Q: The target is an NlpC/P60 family protein from Halanaerobium: MNPEKYLNKKYKFNGRGKGGYDCLGLVVDFLADNGVILPDTDGRIIESDWMTKDKNRLPNGLSLYCDQVNIKDKQPLDVVVFLIGGIPRHAGVLIDDYKFIHIFDNSTARISKFDKWKKRLHSIWRVR

The starting binder is this nanobody, numbered sequentially along its chain: EVQLVESGGGLVQAGGSLRLSCVASGIPVGDEFMAWYRQPPGNERDWVATINDGDIDYADSVKGRFTVSRDNAKNTLYLQMNSLEPEDTATYYCWDIDEDIWGQGTLVTVSS

Computed backbone of the complex, before any changes:
């Protein structure tokens, strides 16, 4: 894996690499760079009221292409989904048993420790 | 109801220091994933720092000059800003990421 390629990348709402990434855009591109294809069905569906109408849209969208994984079975290249304000709306990619890469609102892509985020974990997904 | 109120902004000369406070009510701040962001005039809100369970991360532009701390007895998150530069001029916001709640902001103006 080459997470260093992404660490200076900037956030962009609905970003898919051109000028920046949103959280799902980074996930899709990082997975593809590592030979895992997650179809990007979510980037164009982010309208301002989407999350208020269907709070589970992110994990539901992942379920179309991924199998859910128990936390004890997690592995590199699994997608982790976290709660923000009680809504499963943030995602990243595991790079090992301890760390994940993600990009947070209006920041840069970073590597964070899974255990420090665990209390806000919603679900873990593996691309089929 | 959770509320965040920032204070401590003001006018300061370049090279000076300020300490910003973010006082939380309705929830203990000690376990929260919290952040400082800033919005320079005419620009988007930019990340400054995060604190999550003792891990503190800083944007490269502020490393070595800014320090985040919190005082659980006062339910307050702090941003100590040293060696201020005119480029640090912005409205500074605190964000409780777990609750997804922002404060109203406090203006910092750094004159040359």
């Amino acid at each position: 894996m080459n997470p260093e390629k992404y660490l200076n990348k900037k956030y962009k709402f609905n970003g898919r690499g051109k000028g920046g990434y949103d959280c799902l855009g980074l996930v899709v591109d990082f997975l593809a760079d590592n030979g895992v294809i997650l179809p990007d069905t979510d980037g164009r569906i982010i309208e301002s009221d989407w999350m208020t109408k269907d709070k589970n849209r992110l994990p539901n969208g992942l379920s179309l292409y991924c199998d859910q994984v128990n936390i004890k079975d997690k592995q590199p290249l699994d997608v982790v989904v976290f709660l923000i304000g009680g809504i499963p709306r943030h995602a990243g990619v595991l790079i090992d048993d301890y760390k994940f890469i993600h990009i947070f609102d209006n920041s840069t892509a970073r590597i964070s420790k899974f255990d420090k985020w665990k209390k806000r974990l919603h679900s873990i997904w593996r691309v089929r | 109801e959770v509320q965040l109120v920032e204070s401590g902004g003001g006018l300061v000369q370049a090279g000076g220091s300020l300490r910003l406070s973010c006082v939380a009510s309705g929830i203990p701040v000690g376990d929260e994933f919290m952040a400082w962001y800033r919005q320079p005039p005419g620009n988007e809100r930019d990340w400054v720092a995060t604190i999550n369970d003792g891990d503190i991360d800083y944007a490269d532009s502020v490393k070595g000059r800014f320090t985040v701390s919190r005082d659980n007895a006062k339910n307050t998150l702090y941003l100590q800003m040293n060696s201020l530069e005119p480029e640090d001029t912005a409205t500074y916001y605190c964000w409780d990421i777990d609750e997804d709640i922002w404060g109203q902001g406090t203006l910092v103006t750094v004159s040359s």

A: Every structure and outcome here is a computed prediction, with no laboratory measurement behind it.

Q: What is the net effect on binding when the starting design, our template, takes Phe33Met + Asp100Arg?

A: No net effect is predicted, so the template stays. In the binder's CDR1, Met33 keeps phenylalanine's contact with target Trp117 and trades target Arg120 for Ile84 and Phe104. In CDR3, Arg100 gives up aspartate's salt bridge to target Arg89 and only grazes target Met51. The binder also shifts, so neither edit can be judged alone.

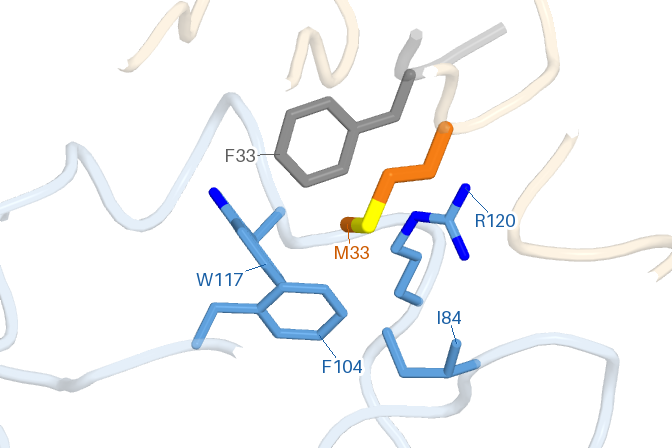
Phe33Met is shown with target Ile84, Phe104, Trp117 and Arg120, with the old side chain gray, the new one orange and target residues blue. In every panel, a dashed line is a polar contact in that particular model; the text goes by what most predictions agree on, which may be fewer bonds.

Q: What does Glu32Asp + Ile56Thr do to binding?

A: It strengthens predicted binding, and both edits enter the template. Glu32 in CDR1 has no lasting partner, whereas the shorter Asp32 forms a salt bridge with target Lys119. Binder Asp31 and Asp98 now pair with that lysine too. Position 56 in CDR2 makes no stable contact before or after. The acidic cluster is a plausible cause, though this trial does not separate the edits.

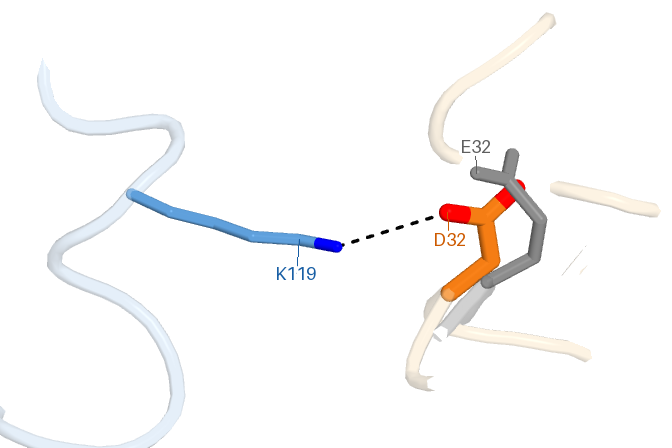
Glu32Asp is shown with target Lys119.

Q: Should Asn52Pro go into the affinity-maturation round?

A: No; it is predicted to undermine binding severely. Asn52 in CDR2 rests against target Lys116 and hydrogen-bonds to its backbone. Proline cannot donate a hydrogen bond and lies against target Arg110 instead. The binder moves, and its framework residues Tyr37, Glu44 and Arg45 lose hydrogen bonds to the target's Asp105 and Asn106 loop.

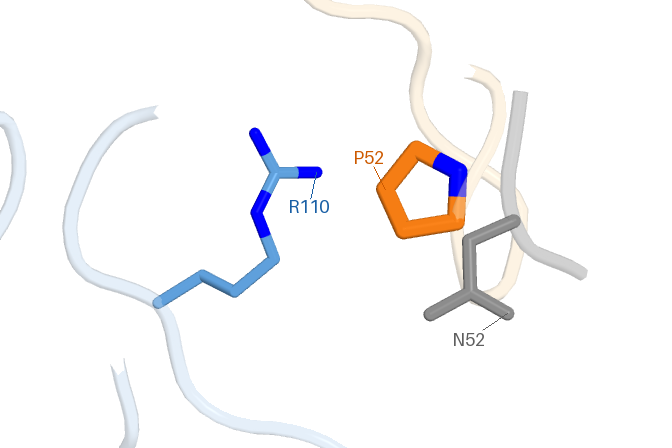
Asn52Pro is shown with target Arg110, with the old binder overlaid on the new pose.

Q: What is the net effect of giving the template Asn52Leu?

A: A net loss in predicted binding, so the edit is dropped. Leucine is close to asparagine in size and nestles against target Lys116 and Trp117, but its side chain cannot bond to the Lys116 backbone. The added nonpolar contact apparently fails to repay that loss.

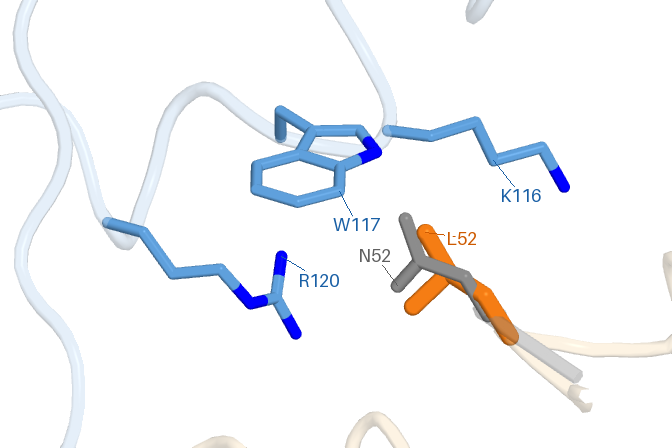
Asn52Leu is shown with target Lys116, Trp117 and Arg120.

Q: What does Asp100Ser do to binding?

A: It greatly weakens predicted binding and is not kept. Binder Asp100 lies against target Ile84 and pairs with target Arg89, while the short, neutral serine only brushes that arginine. Binder Asp32 also loses its salt bridge, and framework bonds to target Asn106 break. New contacts from binder Trp47 and Thr50 to target Phe104 do not seem to compensate.

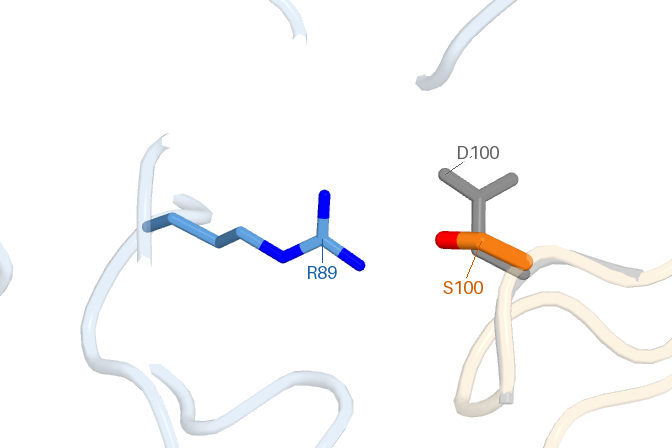
Asp100Ser is shown with target Arg89, with the old binder overlaid on the new pose.

Q: Should Asp55Met + Asp98Lys be carried forward?

A: No; predicted binding falls steeply. In the template, Asp55 in CDR2 pairs with target Lys113 and Lys116, and Asp98 in CDR3 with target Lys119 and Arg120. The variant cannot be placed reliably, so its contacts are unknown. Removing one negative charge and reversing another probably suits this basic surface poorly, but each edit's share is unclear.

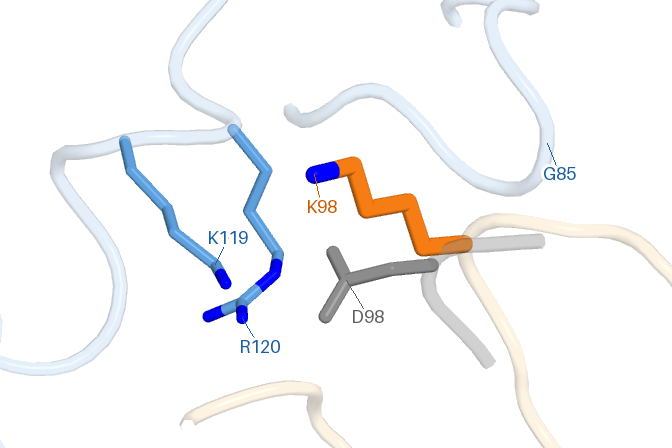
Asp98Lys is shown with target Gly85, Lys119 and Arg120, with the variant overlaid on the earlier pose.

Q: What is the net effect of Asp100Leu?

A: A large loss in computed binding, leaving the template unchanged. Leucine keeps the contact with target Ile84 and adds target Gly85, but it has no charge to offer target Arg89. Binder Asp32 again parts from target Lys119. Nonpolar packing here seems a poor substitute for the salt bridge.

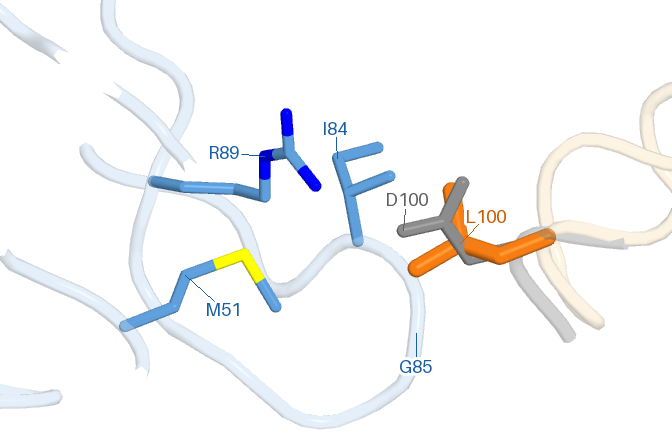
Asp100Leu is shown with target Met51, Ile84, Gly85 and Arg89.

Q: What does Phe33Met + Asn52Gln do?

A: It sharply weakens predicted binding, and neither edit is kept. Met33 holds on to target Phe104 but loses phenylalanine's contact with target Trp117. Gln52 retains an amide on a longer arm, yet leaves the backbone of target Lys116 and meets target Arg110 as the binder shifts. Reach may matter at position 52, although either edit could contribute.

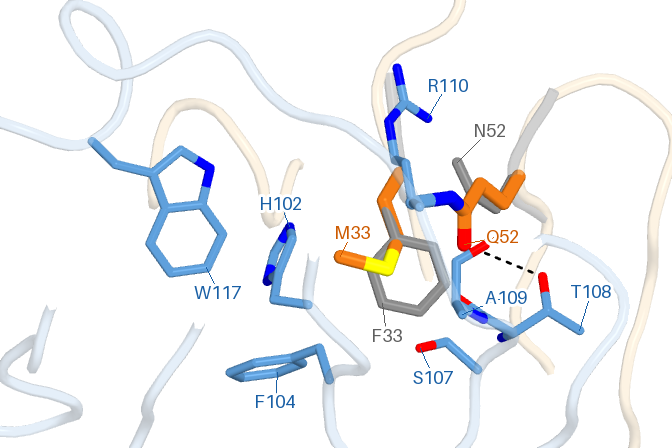
Phe33Met + Asn52Gln is shown with target residues including Phe104, Arg110 and Trp117, with the old binder overlaid on the new pose.

Q: Should Asp98Asn go into the maturation round?

A: No; it is expected to undermine binding badly. Binder Asp98 bonds backbone to backbone with target Gly85 and forms salt bridges with target Lys119 and Arg120. With asparagine, no dependable arrangement of the complex emerges. Because the two side chains have nearly the same shape, the negative charge is probably what matters.

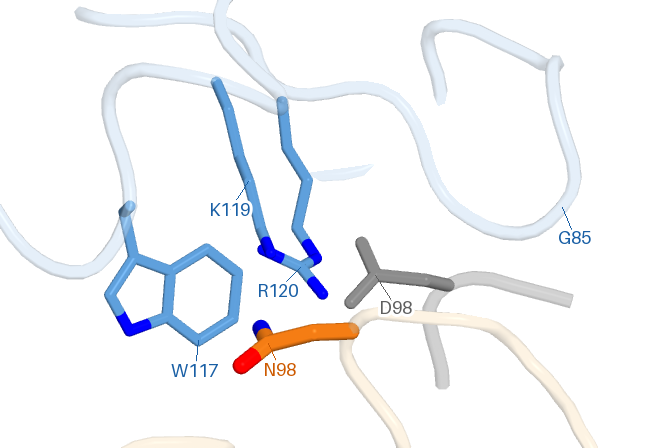
Asp98Asn is shown with target Gly85, Trp117, Lys119 and Arg120.

Q: What is the net effect of Asp32Glu?

A: A net loss in predicted binding, so Asp32 stays. Glutamate loses the salt bridge to target Lys119 and only skims target Arg120, while framework bonds to target Asn106 disappear. This reversal leaves binder Thr56 in place, isolating a benefit from Asp32. The shorter side chain seems to position the same charge better.

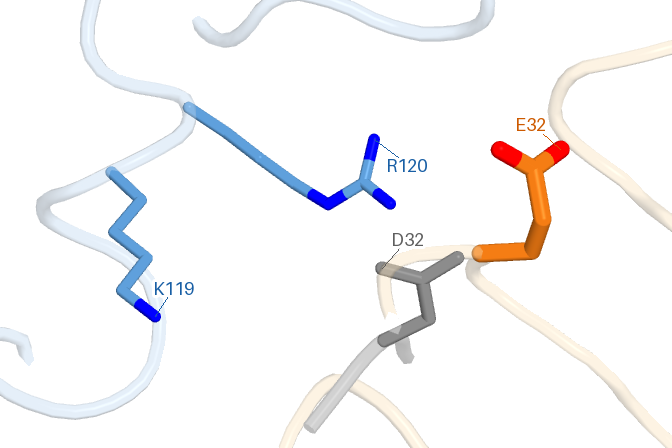
Asp32Glu is shown with target Lys119 and Arg120.

Q: What does Asp100Gly do to binding?

A: It greatly weakens modelled binding and is set aside. Lacking a side chain, glycine holds neither Ile84 nor Arg89 of the target. As with serine and leucine, binder Asp32 and Glu44 also lose their bonds to the target, suggesting that Asp100 helps seat the wider interface.

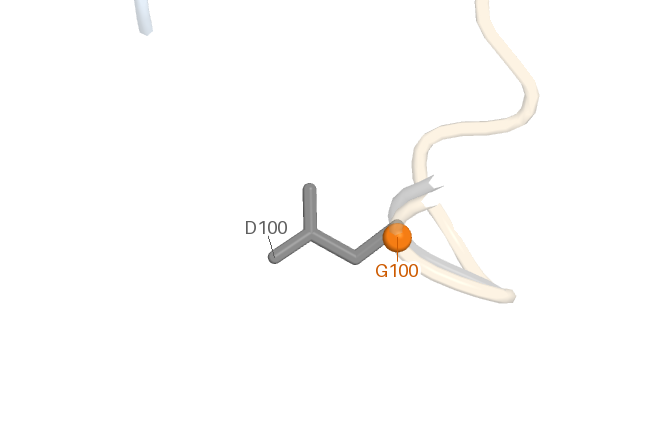
Asp100Gly is shown with the old binder overlaid on the new pose and no target residue near enough to draw.

Q: Should Asp57Ile + Ile97Glu be carried forward?

A: No; the pair is predicted to damage binding heavily. In the template, Asp57 in CDR2 pairs with target Arg110, and Ile97 in CDR3 lies against target Ile84 and Phe104. The variant's placement is too uncertain to read contacts from. Losing a salt bridge, putting a charge beside nonpolar residues, or both could be responsible.

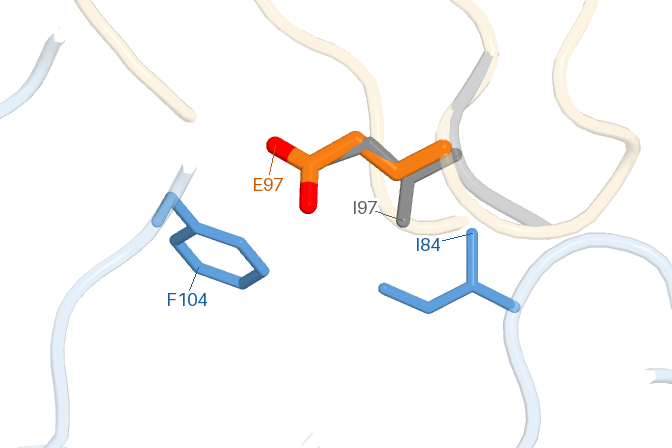
Ile97Glu is shown with target Ile84 and Phe104, with the variant overlaid on the earlier pose.

Q: What is the net effect of Asn52Val?

A: A net loss in predicted binding, so Asn52 remains. Valine leaves target Lys116 for target Phe104 and Trp117, and the repositioned binder loses framework bonds to target Asp105 and Asn106. Proline, leucine, glutamine and valine all forfeit the hydrogen bond to the target's Lys116 backbone, making it the likeliest common explanation.

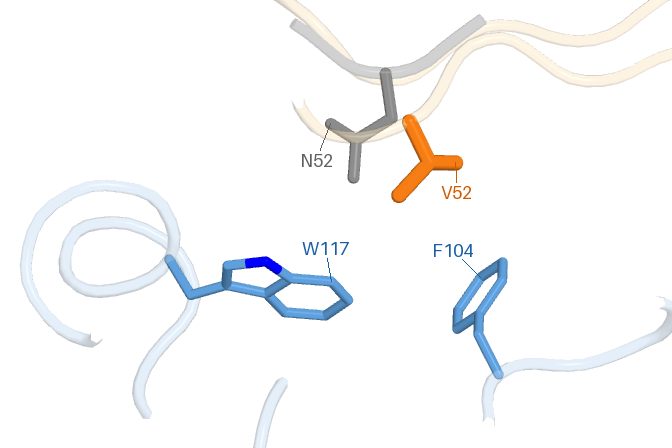
Asn52Val is shown with target Phe104 and Trp117, with the old binder overlaid on the new pose.

Q: What does Asp53Trp do to binding?

A: It weakens predicted binding drastically and is discarded. Asp53 in CDR2 engages target Lys116 through packing, a salt bridge and a backbone hydrogen bond. The tryptophan variant yields no trustworthy pose, so lost charge and added bulk both remain possible causes.

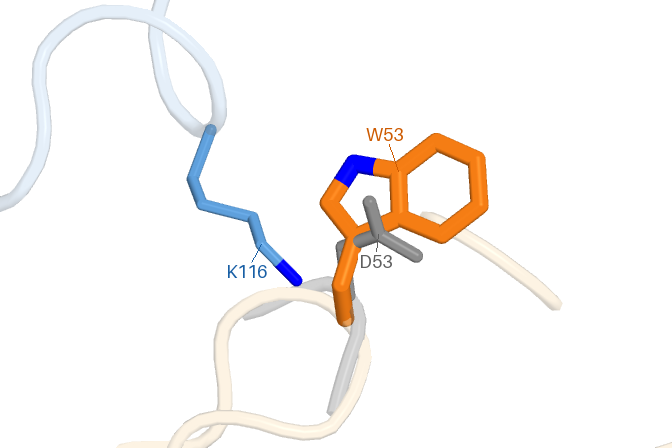
Asp53Trp is shown with target Lys116, with the variant overlaid on the earlier pose.

Q: Should Glu99Tyr go into the maturation round?

A: Yes; it is predicted to boost binding, and it joins the template. Either residue at this CDR3 position makes only glancing contact with target Gly85, and binder Asp53 loses its backbone hydrogen bond to target Lys116. The contacts do not explain the gain.

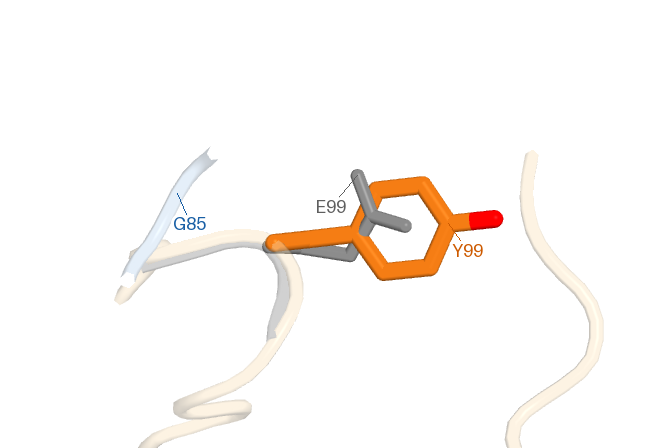
Glu99Tyr is shown with target Gly85.

Q: What is the net effect of giving that template Ile97Ala?

A: A net gain in predicted binding, and the edit is kept. Isoleucine leans on target Ile84, whereas alanine bonds backbone to backbone with target Gly85. Binder Trp95 now contacts Ile84, and binder Asp31 and Asn52 settle against target Lys119 and Lys116, respectively. A smaller side chain may let CDR3 fit more closely.

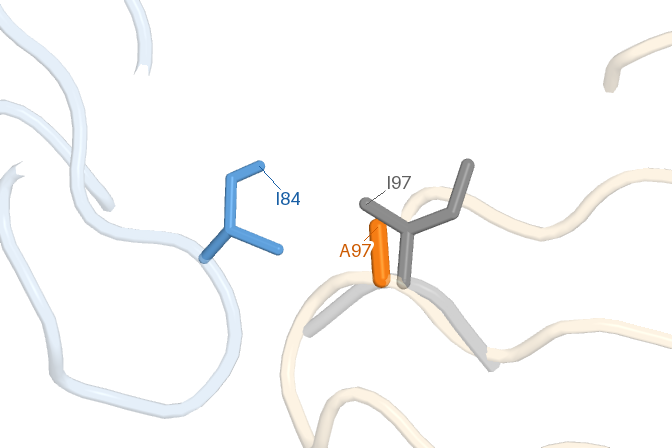
Ile97Ala is shown with target Ile84.

Q: What does Asp100Thr do to binding?

A: It greatly weakens predicted binding, so Asp100 stays. Threonine loses the packing on target Ile84 and scarcely reaches target Arg89. Binder Ala97 gains a backbone hydrogen bond to that arginine, but binder Asp32 loses its salt bridge and Asn52 its bond to the target's Lys116 backbone. A hydroxyl again seems unable to replace the carboxylate.

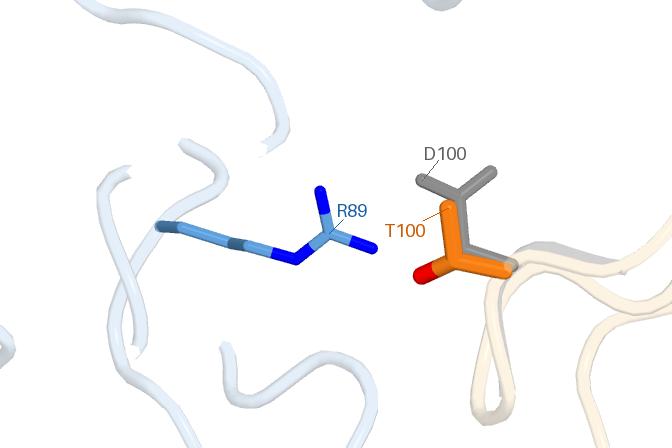
Asp100Thr is shown with target Arg89, with the old binder overlaid on the new pose.

Q: Which design is best overall?

A: The one carrying Glu32Asp + Ile56Thr + Ile97Ala + Glu99Tyr, which is predicted to bind far better than the start and has a confidently modelled interface: EVQLVESGGGLVQAGGSLRLSCVASGIPVGDDFMAWYRQPPGNERDWVATINDGDTDYADSVKGRFTVSRDNAKNTLYLQMNSLEPEDTATYYCWDADYDIWGQGTLVTVSS

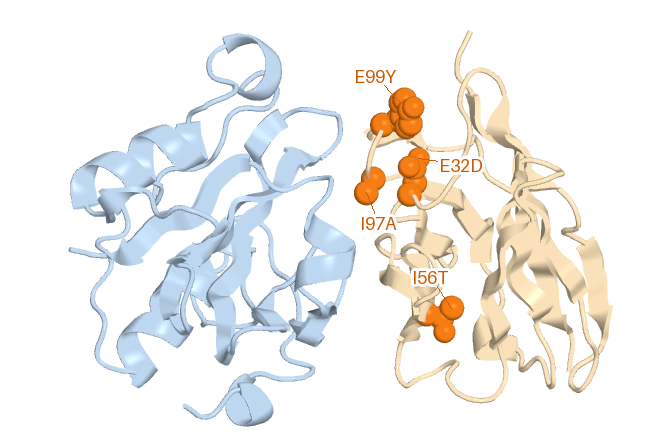
The final complex is shown with the target pale blue, the binder pale orange and the side chains that differ from the start as orange spheres.

Q: What does this target want from a binder?

A: The predictions favor aspartates facing its basic residues. Binder Asp31 and Asp32 meet target Lys119, Asp98 meets target Lys119 and Arg120, Asp53 and Asp55 meet target Lys116, Asp57 meets target Arg110, and Asp100 meets target Arg89. Single edits support positions 32, 53, 98 and 100 most directly.

They also favor binder Asn52 for its hydrogen bond to the target backbone, a small alanine at 97 and, for unclear reasons, tyrosine at 99. The binder's aromatic Phe33, Trp47 and Trp95 together cover target Ile84, Phe104 and Trp117, while its framework holds target Asp105 and Asn106.

They disfavor lengthening binder Asp32, putting nonpolar residues at 52, and neutralizing 53, 98 or 100. Arginine at 100 breaks even, but only in a trial with Phe33Met and a shifted pose. A charge at 97 is suspect too, though that evidence comes from a paired edit.